The target was an ABM domain-containing protein from Bacteroidales. The sequence used, which may represent a single domain, was: MIRLNVFVRVNETNREKAIEAAKELTACSLKEEGCIAYDTFESSTRRDVFMICETWQNAEVLAAHEKTAHFAQYVGIIQELAEMKLEKFEF

The site lay along a mostly helical stretch of the target, from Glu66 to Glu83. Small residues (Ala69, Ala72 and Gly76) and the aromatic Phe71 occupied its middle, with Lys67 toward one end and Gln79 and Glu80 toward the other.

The starting design was a 90-residue minibinder: RRREIARLQGQAAVIIERMRRVALRNGIPRDVANAFAEQIKKLSAKSALRFFRLFVSIFREDFTRDDLREFIRLFRRVLALARRVDRLRQ

A model of the two together, with the target as the first chain:
Amino acid sequence: MIRLNVFVRVNETNREKAIEAAKELTACSLKEEGCIAYDTFESSTRRDVFMICETWQNAEVLAAHEKTAHFAQYVGIIQELAEMKLEKFEF
Amino acid sequence: RRREIARLQGQAAVIIERMRRVALRNGIPRDVANAFAEQIKKLSAKSALRFFRLFVSIFREDFTRDDLREFIRLFRRVLALARRVDRLRQ
Repeated sequence: MIRLNVFVRVNETNREKAIEAAKELTACSLKEEGCIAYDTFESSTRRDVFMICETWQNAEVLAAHEKTAHFAQYVGIIQELAEMKLEKFEF
Repeated sequence: RRREIARLQGQAAVIIERMRRVALRNGIPRDVANAFAEQIKKLSAKSALRFFRLFVSIFREDFTRDDLREFIRLFRRVLALARRVDRLRQ
């Protein structure tokens, strides 16, 4: 399985739009085959940080996820609005 | 000036449409190609380059070698126009 922790740092002006894009990305991703877990979490102590946590069955389904229209659309939006930092773990 | 920005954006849009068609003829699904084109139009030059690199890293094996070369060449033209737009907005 593959675990992704995606940390997003966003200023107050862009925060609502970035979280809304992350929520839409979450909703679409949960419908994909091989998506084990997908959710967006706001930091309780740092208002300018939220995290997208993902678990994928294997590398093949993660590659398919990256090839979706919702990935292109919503990752494009978040990249413009915020800084993203990814941590990837295989297990 | 606003008129010059609009002219440059119009030139970029024509090239982005050509990029969309290259993606389509290489089997990239219509909704994906459309999403790519819409995002590239909206992004600053810096963000567009990051997004383009991500897109190519994901899809490079879907393109023939010649079409990938054309896709990259077209993007370089879009990037040059986007950089000019960014400078005019400073």

Its second helix placed Asp31, Val32 and Gln39 against target Thr68, Ala69 and Gln73, and Leu43 in the following loop rested on target Glu80. The third helix ran back along the site, from Ser47 at target Glu80 to Asp62 at target Lys67. Each mutant was made from, and compared with, the best design so far, termed the incumbent. All structures and outcomes described here came from computation, and none was measured.

Introduced into the starting design, R2E+D62E produced no net change in predicted binding. Binder position 2, in the first helix, had no persistent target contact as either arginine or glutamate. In the third helix, Glu62 preserved the salt bridge that Asp62 had made with target Lys67, suggesting that the pairing could accommodate an extra methylene group. The starting design remained the incumbent.

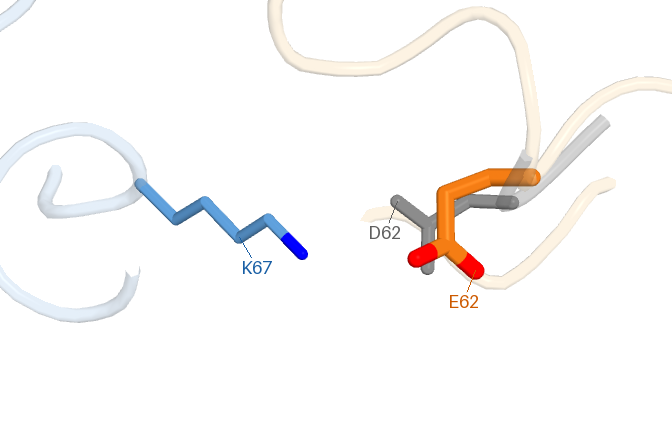
Binder swap D62E beside target Lys67, with the old side chain in gray, the new one in orange and the target in blue. Throughout, dashed lines are the polar contacts of just the one model drawn; the text follows the consensus of the predictions, so the two can differ.

The modeled complex suggested that V32A+A35L greatly loosened binding. In the binder's second helix, Val32 had rested against target Thr68 and Ala69, while Ala35 had only grazed target Ala69, Ala72 and Gln73. The mutant could not be placed reliably on the target. Trimming the valine may have removed useful packing, or the leucine may have crowded the opposing helix, but the two effects were not separated.

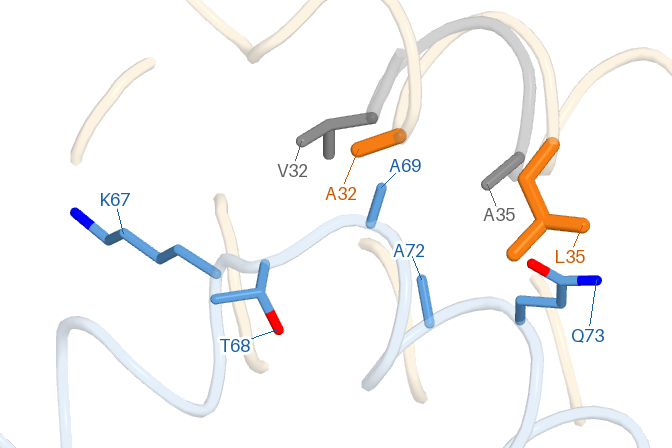
Binder swaps V32A+A35L with target Lys67, Thr68, Ala69, Ala72 and Gln73.

In the presence of F51Y, predicted binding appeared greatly enhanced. Phe51, in the binder's third helix, had lain over target Ala72 and Gly76. Tyr51 kept that packing and added a hydrogen bond to the backbone of Ala72. Small residues leave a helix backbone accessible, which probably allowed the ring to lie close while its hydroxyl found a partner. This mutant became the incumbent.

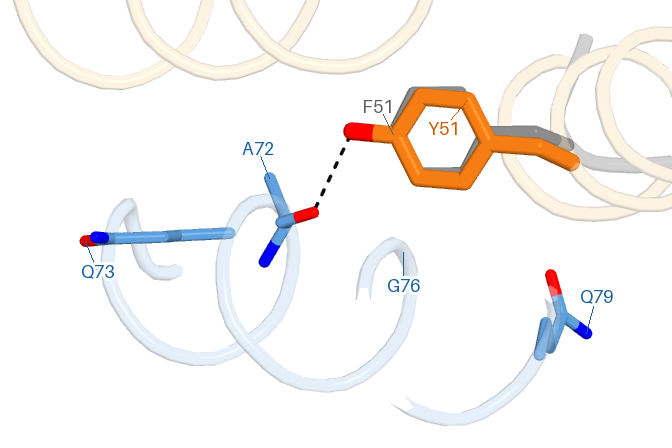
Binder swap F51Y with target Ala72, Gln73, Gly76 and Gln79.

Introduced into the new incumbent, S47E produced a large loss in predicted binding. Ser47, early in the binder's third helix, had hydrogen-bonded to target Glu80, whereas Glu47 merely lay against it. The second helix also shifted, with Ala35 and Gln39 gaining contacts and Val32 leaving target Thr68. Replacing a hydrogen-bond donor with a carboxylate beside another carboxylate was the likely cost.

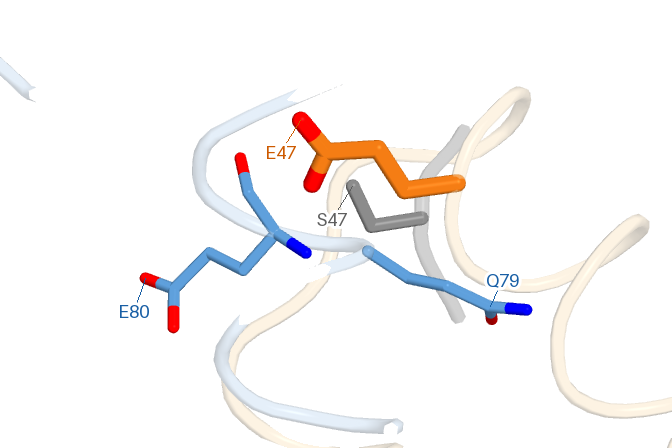
Binder swap S47E with target Gln79 and Glu80.

Modeling suggested that D31M+F36M loosened binding severely relative to the incumbent. In the binder's second helix, Asp31 had contacted target Ala69, and Phe36 had only brushed target Ala72. No dependable arrangement of the complex emerged with the two methionines, so the loss could not be traced to either swap or to a particular contact.

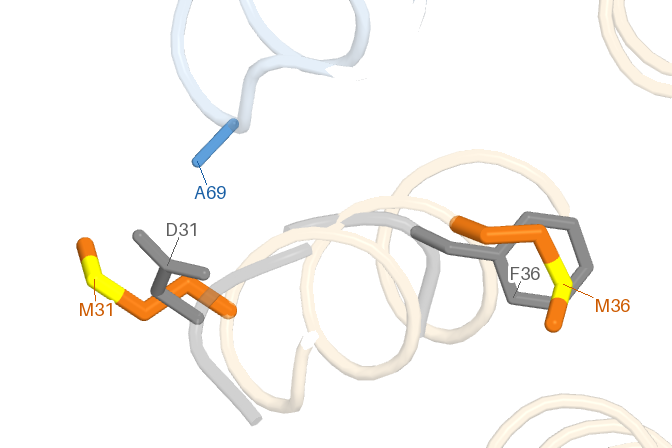
Binder swaps D31M+F36M with target Ala69.

With D31L present, computed binding appeared greatly diminished. Binder Asp31 had sat against target Ala69, but Leu31 scarcely reached it, so a more hydrophobic side chain brought no better packing. This small change in contact hardly explained so large a loss. Aspartate often stabilizes the start of a helix, and such a role may have contributed here.

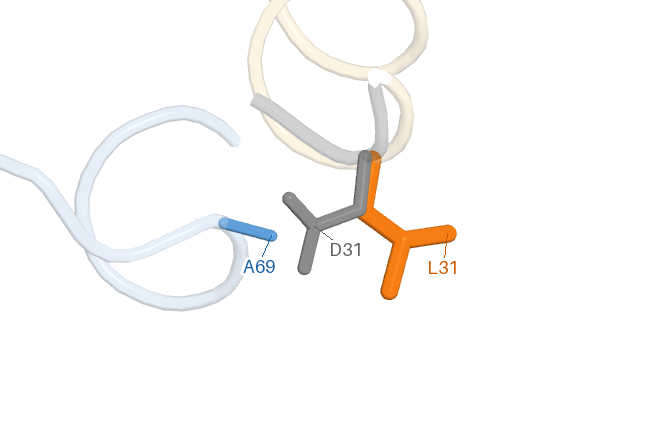
Binder swap D31L with target Ala69.

Placed in the incumbent, I72R produced a gain in predicted binding. Binder position 72 lay in the fourth helix, and neither isoleucine nor arginine made lasting contact with the target, so the interface offered no explanation. An indirect effect on the binder's fold or overall charge was possible. The swap was carried forward alongside F51Y.

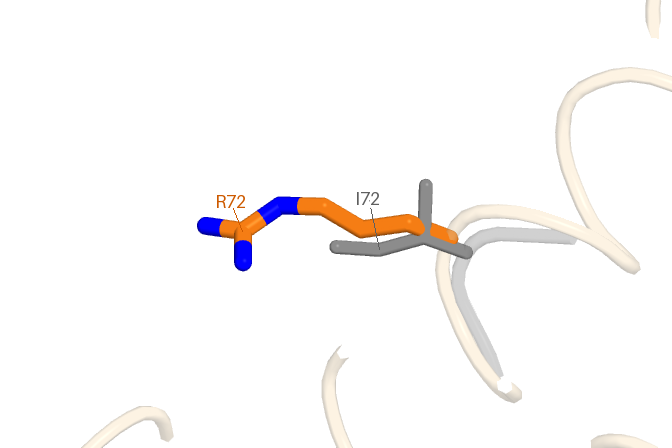
Binder swap I72R, with no target residue near enough to be drawn.

The modeled complex suggested that R77Q did not appreciably change binding. Binder Arg77 also belonged to the fourth helix, and neither it nor Gln77 engaged the target consistently. The positive charge at this position seemed dispensable, and the incumbent was retained.

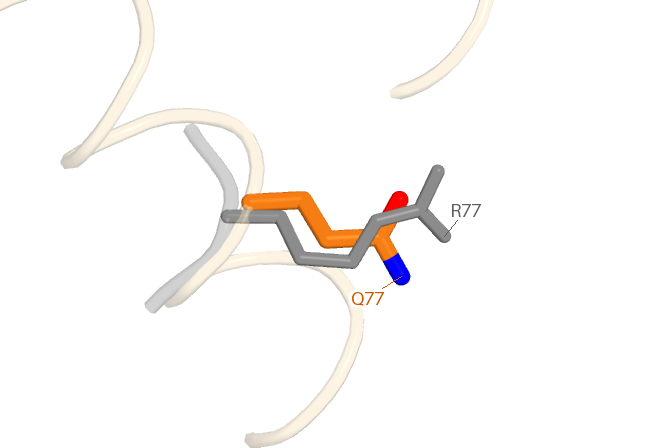
Binder swap R77Q, with no target residue within drawing range.

In the presence of S47K+D62Y, predicted binding appeared diminished. Binder Lys47 hydrogen-bonded to the backbone of target Gln79 and Glu80, giving up the serine's bond to the Glu80 side chain. At the other end of the third helix, Tyr62 leaned on target Lys67 without the former salt bridge. Binder Ser44 lost its hydrogen bonds to Glu80, and Tyr51 its packing against target Ala72, although binder Ala35 and Gln39 gained contacts. The lost polar interactions plausibly outweighed the gains, but either swap could have been responsible.

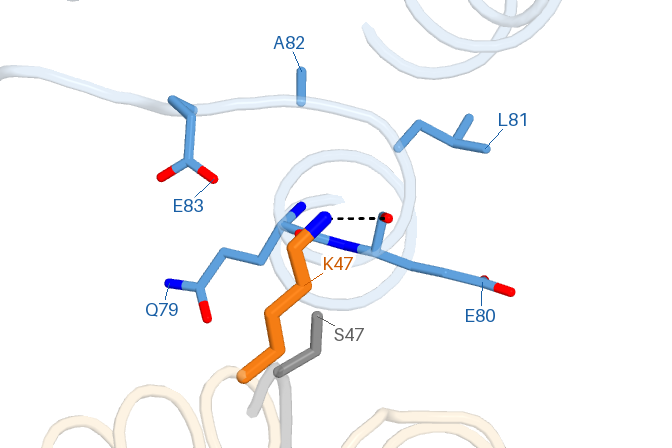
Binder swap S47K with target Gln79 through Glu83.

Introduced into the incumbent, L54V produced a large drop in computed binding. Leu54, midway along the binder's third helix, had packed against target Phe71, whereas Val54 made only glancing contact with Phe71 and Gln79. Valine was apparently too short to cover the ring, and its β-branched shape is also less suited to a helix.

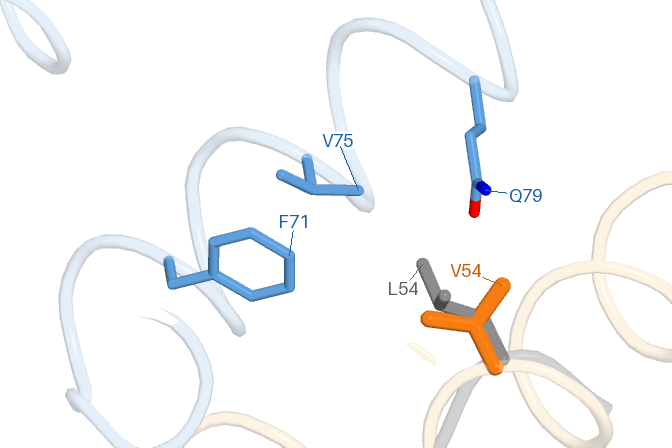
Binder swap L54V with target Phe71, Val75 and Gln79.

The model indicated that F59E greatly weakened binding. Phe59, in the binder's third helix, had lain against target Lys67. Although glutamate could in principle pair with that lysine, no reliable binding mode was found for the mutant. The ring may have been needed to cover the aliphatic part of the lysine or to support the binder's own fold.

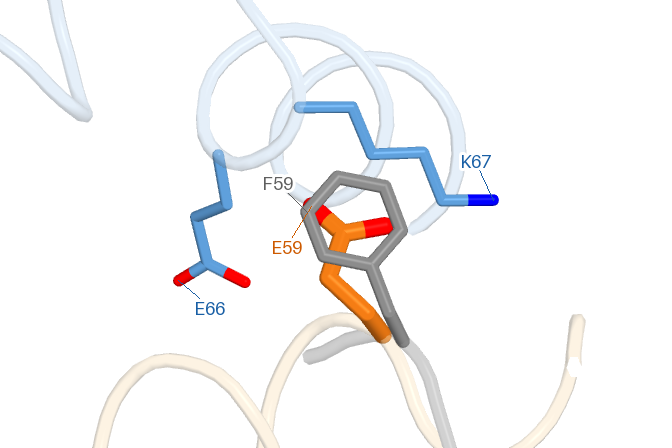
Binder swap F59E with target Glu66 and Lys67.

With L43M+S44R in place, predicted binding appeared enhanced. In the binder's loop, Leu43 had contacted only target Glu80, while Met43 reached Gly76 as well. Arg44 kept the hydrogen bond from its own backbone to Glu80 but lost the one made by the serine side chain. Binder Ala35 settled against target Ala72 and Gln73, and binder Gln39 against Gly76, although Tyr51 lost its packing on Ala72. Broader coverage of the target helix may have explained the gain, which this mutant alone could not assign to either swap. Both entered the incumbent.

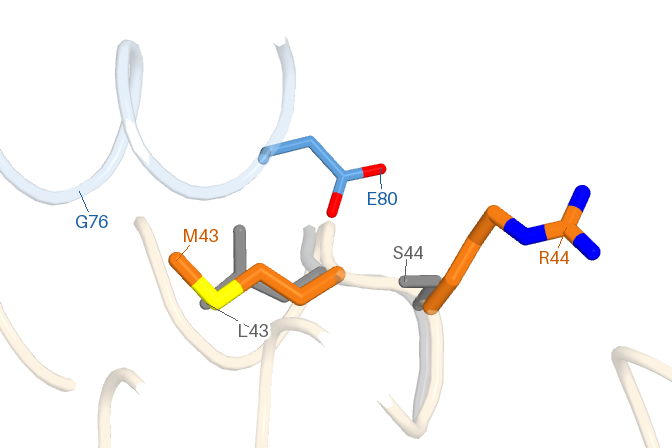
Binder swaps L43M+S44R with target Gly76 and Glu80.

Made in this incumbent, M43H produced no net change in modeled binding. Where binder Met43 had packed against target Gly76 and Glu80, His43 hydrogen-bonded to the Gly76 backbone and lay against Gln79 and Glu80. Meanwhile, binder Arg44 and Ser47 lost their hydrogen bonds to that end of the site. The gains and losses appeared to balance, and methionine was kept.

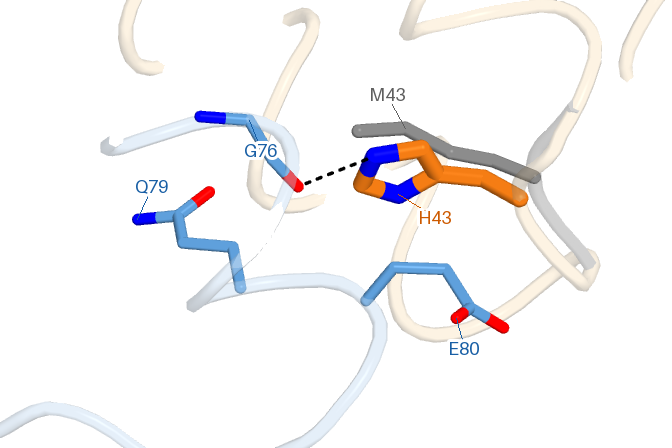
Binder swap M43H with target Gly76, Gln79 and Glu80.

The modeled complex suggested that L54E loosened binding. Like the leucine, binder Glu54 packed against target Phe71, and it added a hydrogen bond to target Gln79. Binder Tyr51 regained packing on target Ala72 but lost its backbone hydrogen bond to Gln79, and binder Ala35 withdrew from Ala72. The loss was milder than with valine, consistent with a position that needed enough length to reach Phe71 and preferred a nonpolar group there.

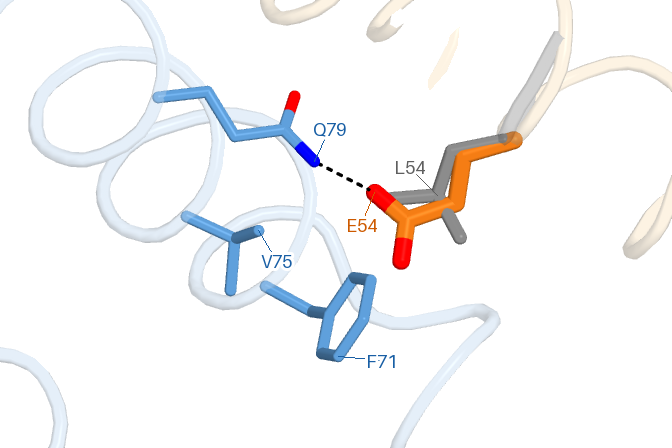
Binder swap L54E with target Phe71, Val75 and Gln79.

In the presence of D31L+Y51F, computed binding appeared sharply diminished. Binder Leu31 again made only marginal contact with target Ala69. Phe51 covered target Ala72 and Gly76, but lacked both the hydroxyl bond to the Ala72 backbone and the bond from its own backbone to target Gln79. Given the earlier single swaps at these positions, both changes probably contributed.

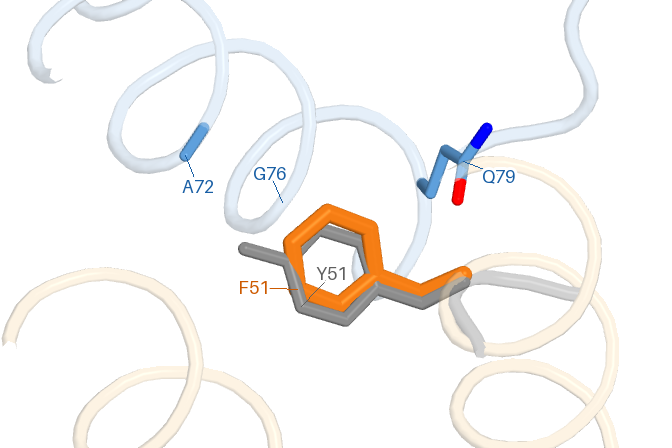
Binder swap Y51F with target Ala72, Gly76 and Gln79.

Introduced into the incumbent, M43L produced a large loss in predicted binding. The restored leucine touched target Glu80 but not Gly76, and binder Ser47, Arg50 and Tyr51 all lost hydrogen bonds to target Gln79. Because Arg44 was still present, this reversion isolated position 43 and pointed to methionine as the source of the gain from L43M+S44R. Its flexible, unbranched chain may have helped seat the adjoining helix.

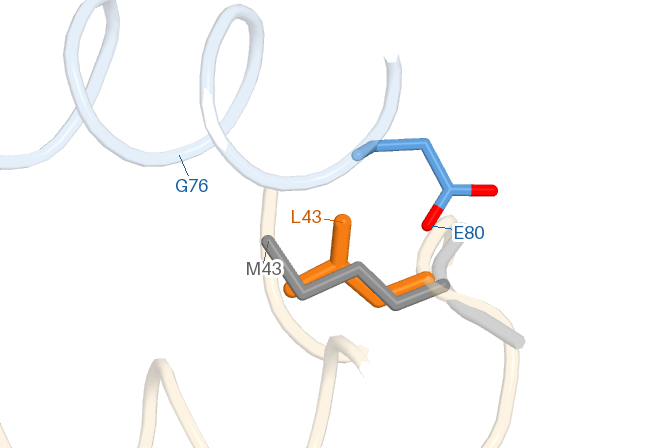
Binder swap M43L with target Gly76 and Glu80.

Modeling suggested that R44H left binding essentially unchanged. Binder His44 retained the hydrogen bond from the loop backbone to target Glu80 and added a side-chain hydrogen bond and packing with the same residue. These additions brought no evident benefit, in keeping with a position that acted mainly through its backbone. Arg44 stayed in the incumbent.

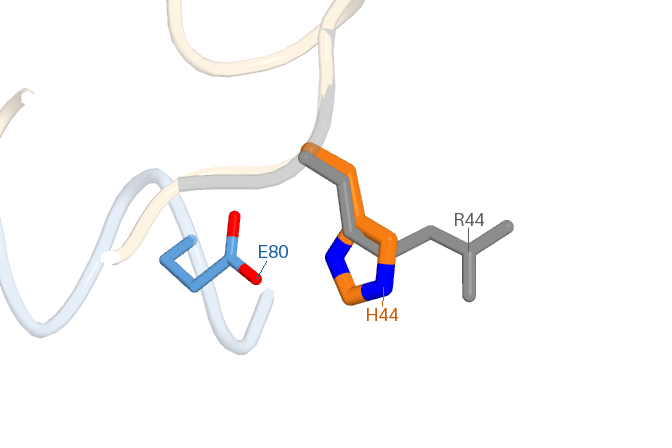
Binder swap R44H with target Glu80.

With Y51I present, predicted binding appeared greatly reduced. Binder Tyr51 had covered target Gly76 and formed hydrogen bonds with target Ala72 and Gln79, whereas the isoleucine mutant could not be positioned with confidence. Isoleucine has neither a flat ring nor a hydroxyl, and presumably fitted this shallow surface poorly.

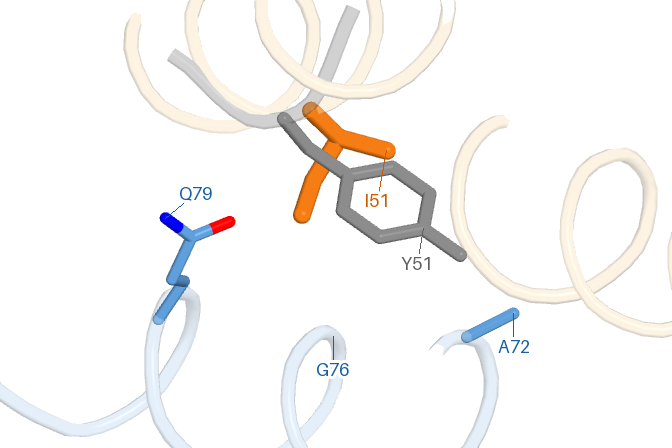
Binder swap Y51I with target Ala72, Gly76 and Gln79.

Placed in the incumbent, M43F produced a loss in modeled binding. Binder Phe43 contacted target Gly76 and Glu80 as methionine had, and binder Arg50 gained packing against target Gln79. In the second helix, however, Ala35 parted from target Ala72 and Gln73, and Gln39 from Gly76. The bulky ring may have held that helix away from the target, which the smaller histidine had not done. The swap was not adopted.

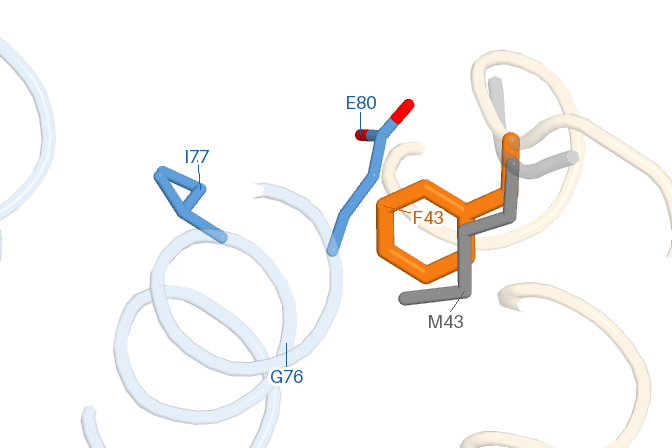
Binder swap M43F with target Gly76, Ile77 and Glu80.

The best design overall carried L43M+S44R+F51Y+I72R. Its interface was modeled with confidence, and it was predicted to bind far better than the starting design. Its sequence was: RRREIARLQGQAAVIIERMRRVALRNGIPRDVANAFAEQIKKMRAKSALRYFRLFVSIFREDFTRDDLREFRRLFRRVLALARRVDRLRQ

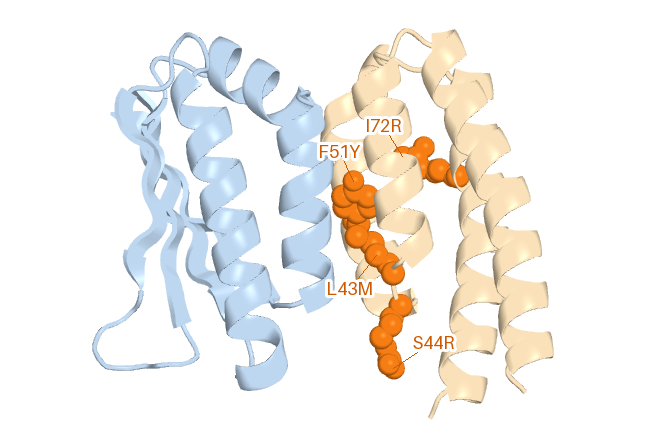
The whole final complex, with the target in pale blue, the binder in pale orange and the side chains that differ from the start as orange spheres.

Taken together, the predictions favored a binder that lay close over target Ala72 and Gly76 and made polar contacts at both ends of the site. Binder position 51 was best served by tyrosine, whose ring covered the flat surface while its hydroxyl reached the target backbone. Position 43 favored a side chain that reached Gly76 without displacing the second helix, as methionine and histidine did. Leucine at 54 suited target Phe71, and the small hydrogen-bond donor serine at 47 suited target Glu80. Binder Asp31 and Phe59 were best retained, and either acidic residue at 62 maintained the salt bridge to target Lys67. Position 44 accepted arginine or histidine, and arginine at binder position 72 helped for reasons the contacts did not reveal.

The predictions disfavored removing the hydroxyl or ring at binder position 51, shortening or charging the side chain at 54, placing glutamate at 47 or 59, and using leucine at 31 or either leucine or phenylalanine at 43. The combinations V32A+A35L, D31M+F36M and S47K+D62Y were also unfavorable. Added hydrophobicity or an extra hydrogen bond was not sufficient in itself, and the favored side chains were those that fitted the target while leaving most neighboring contacts intact.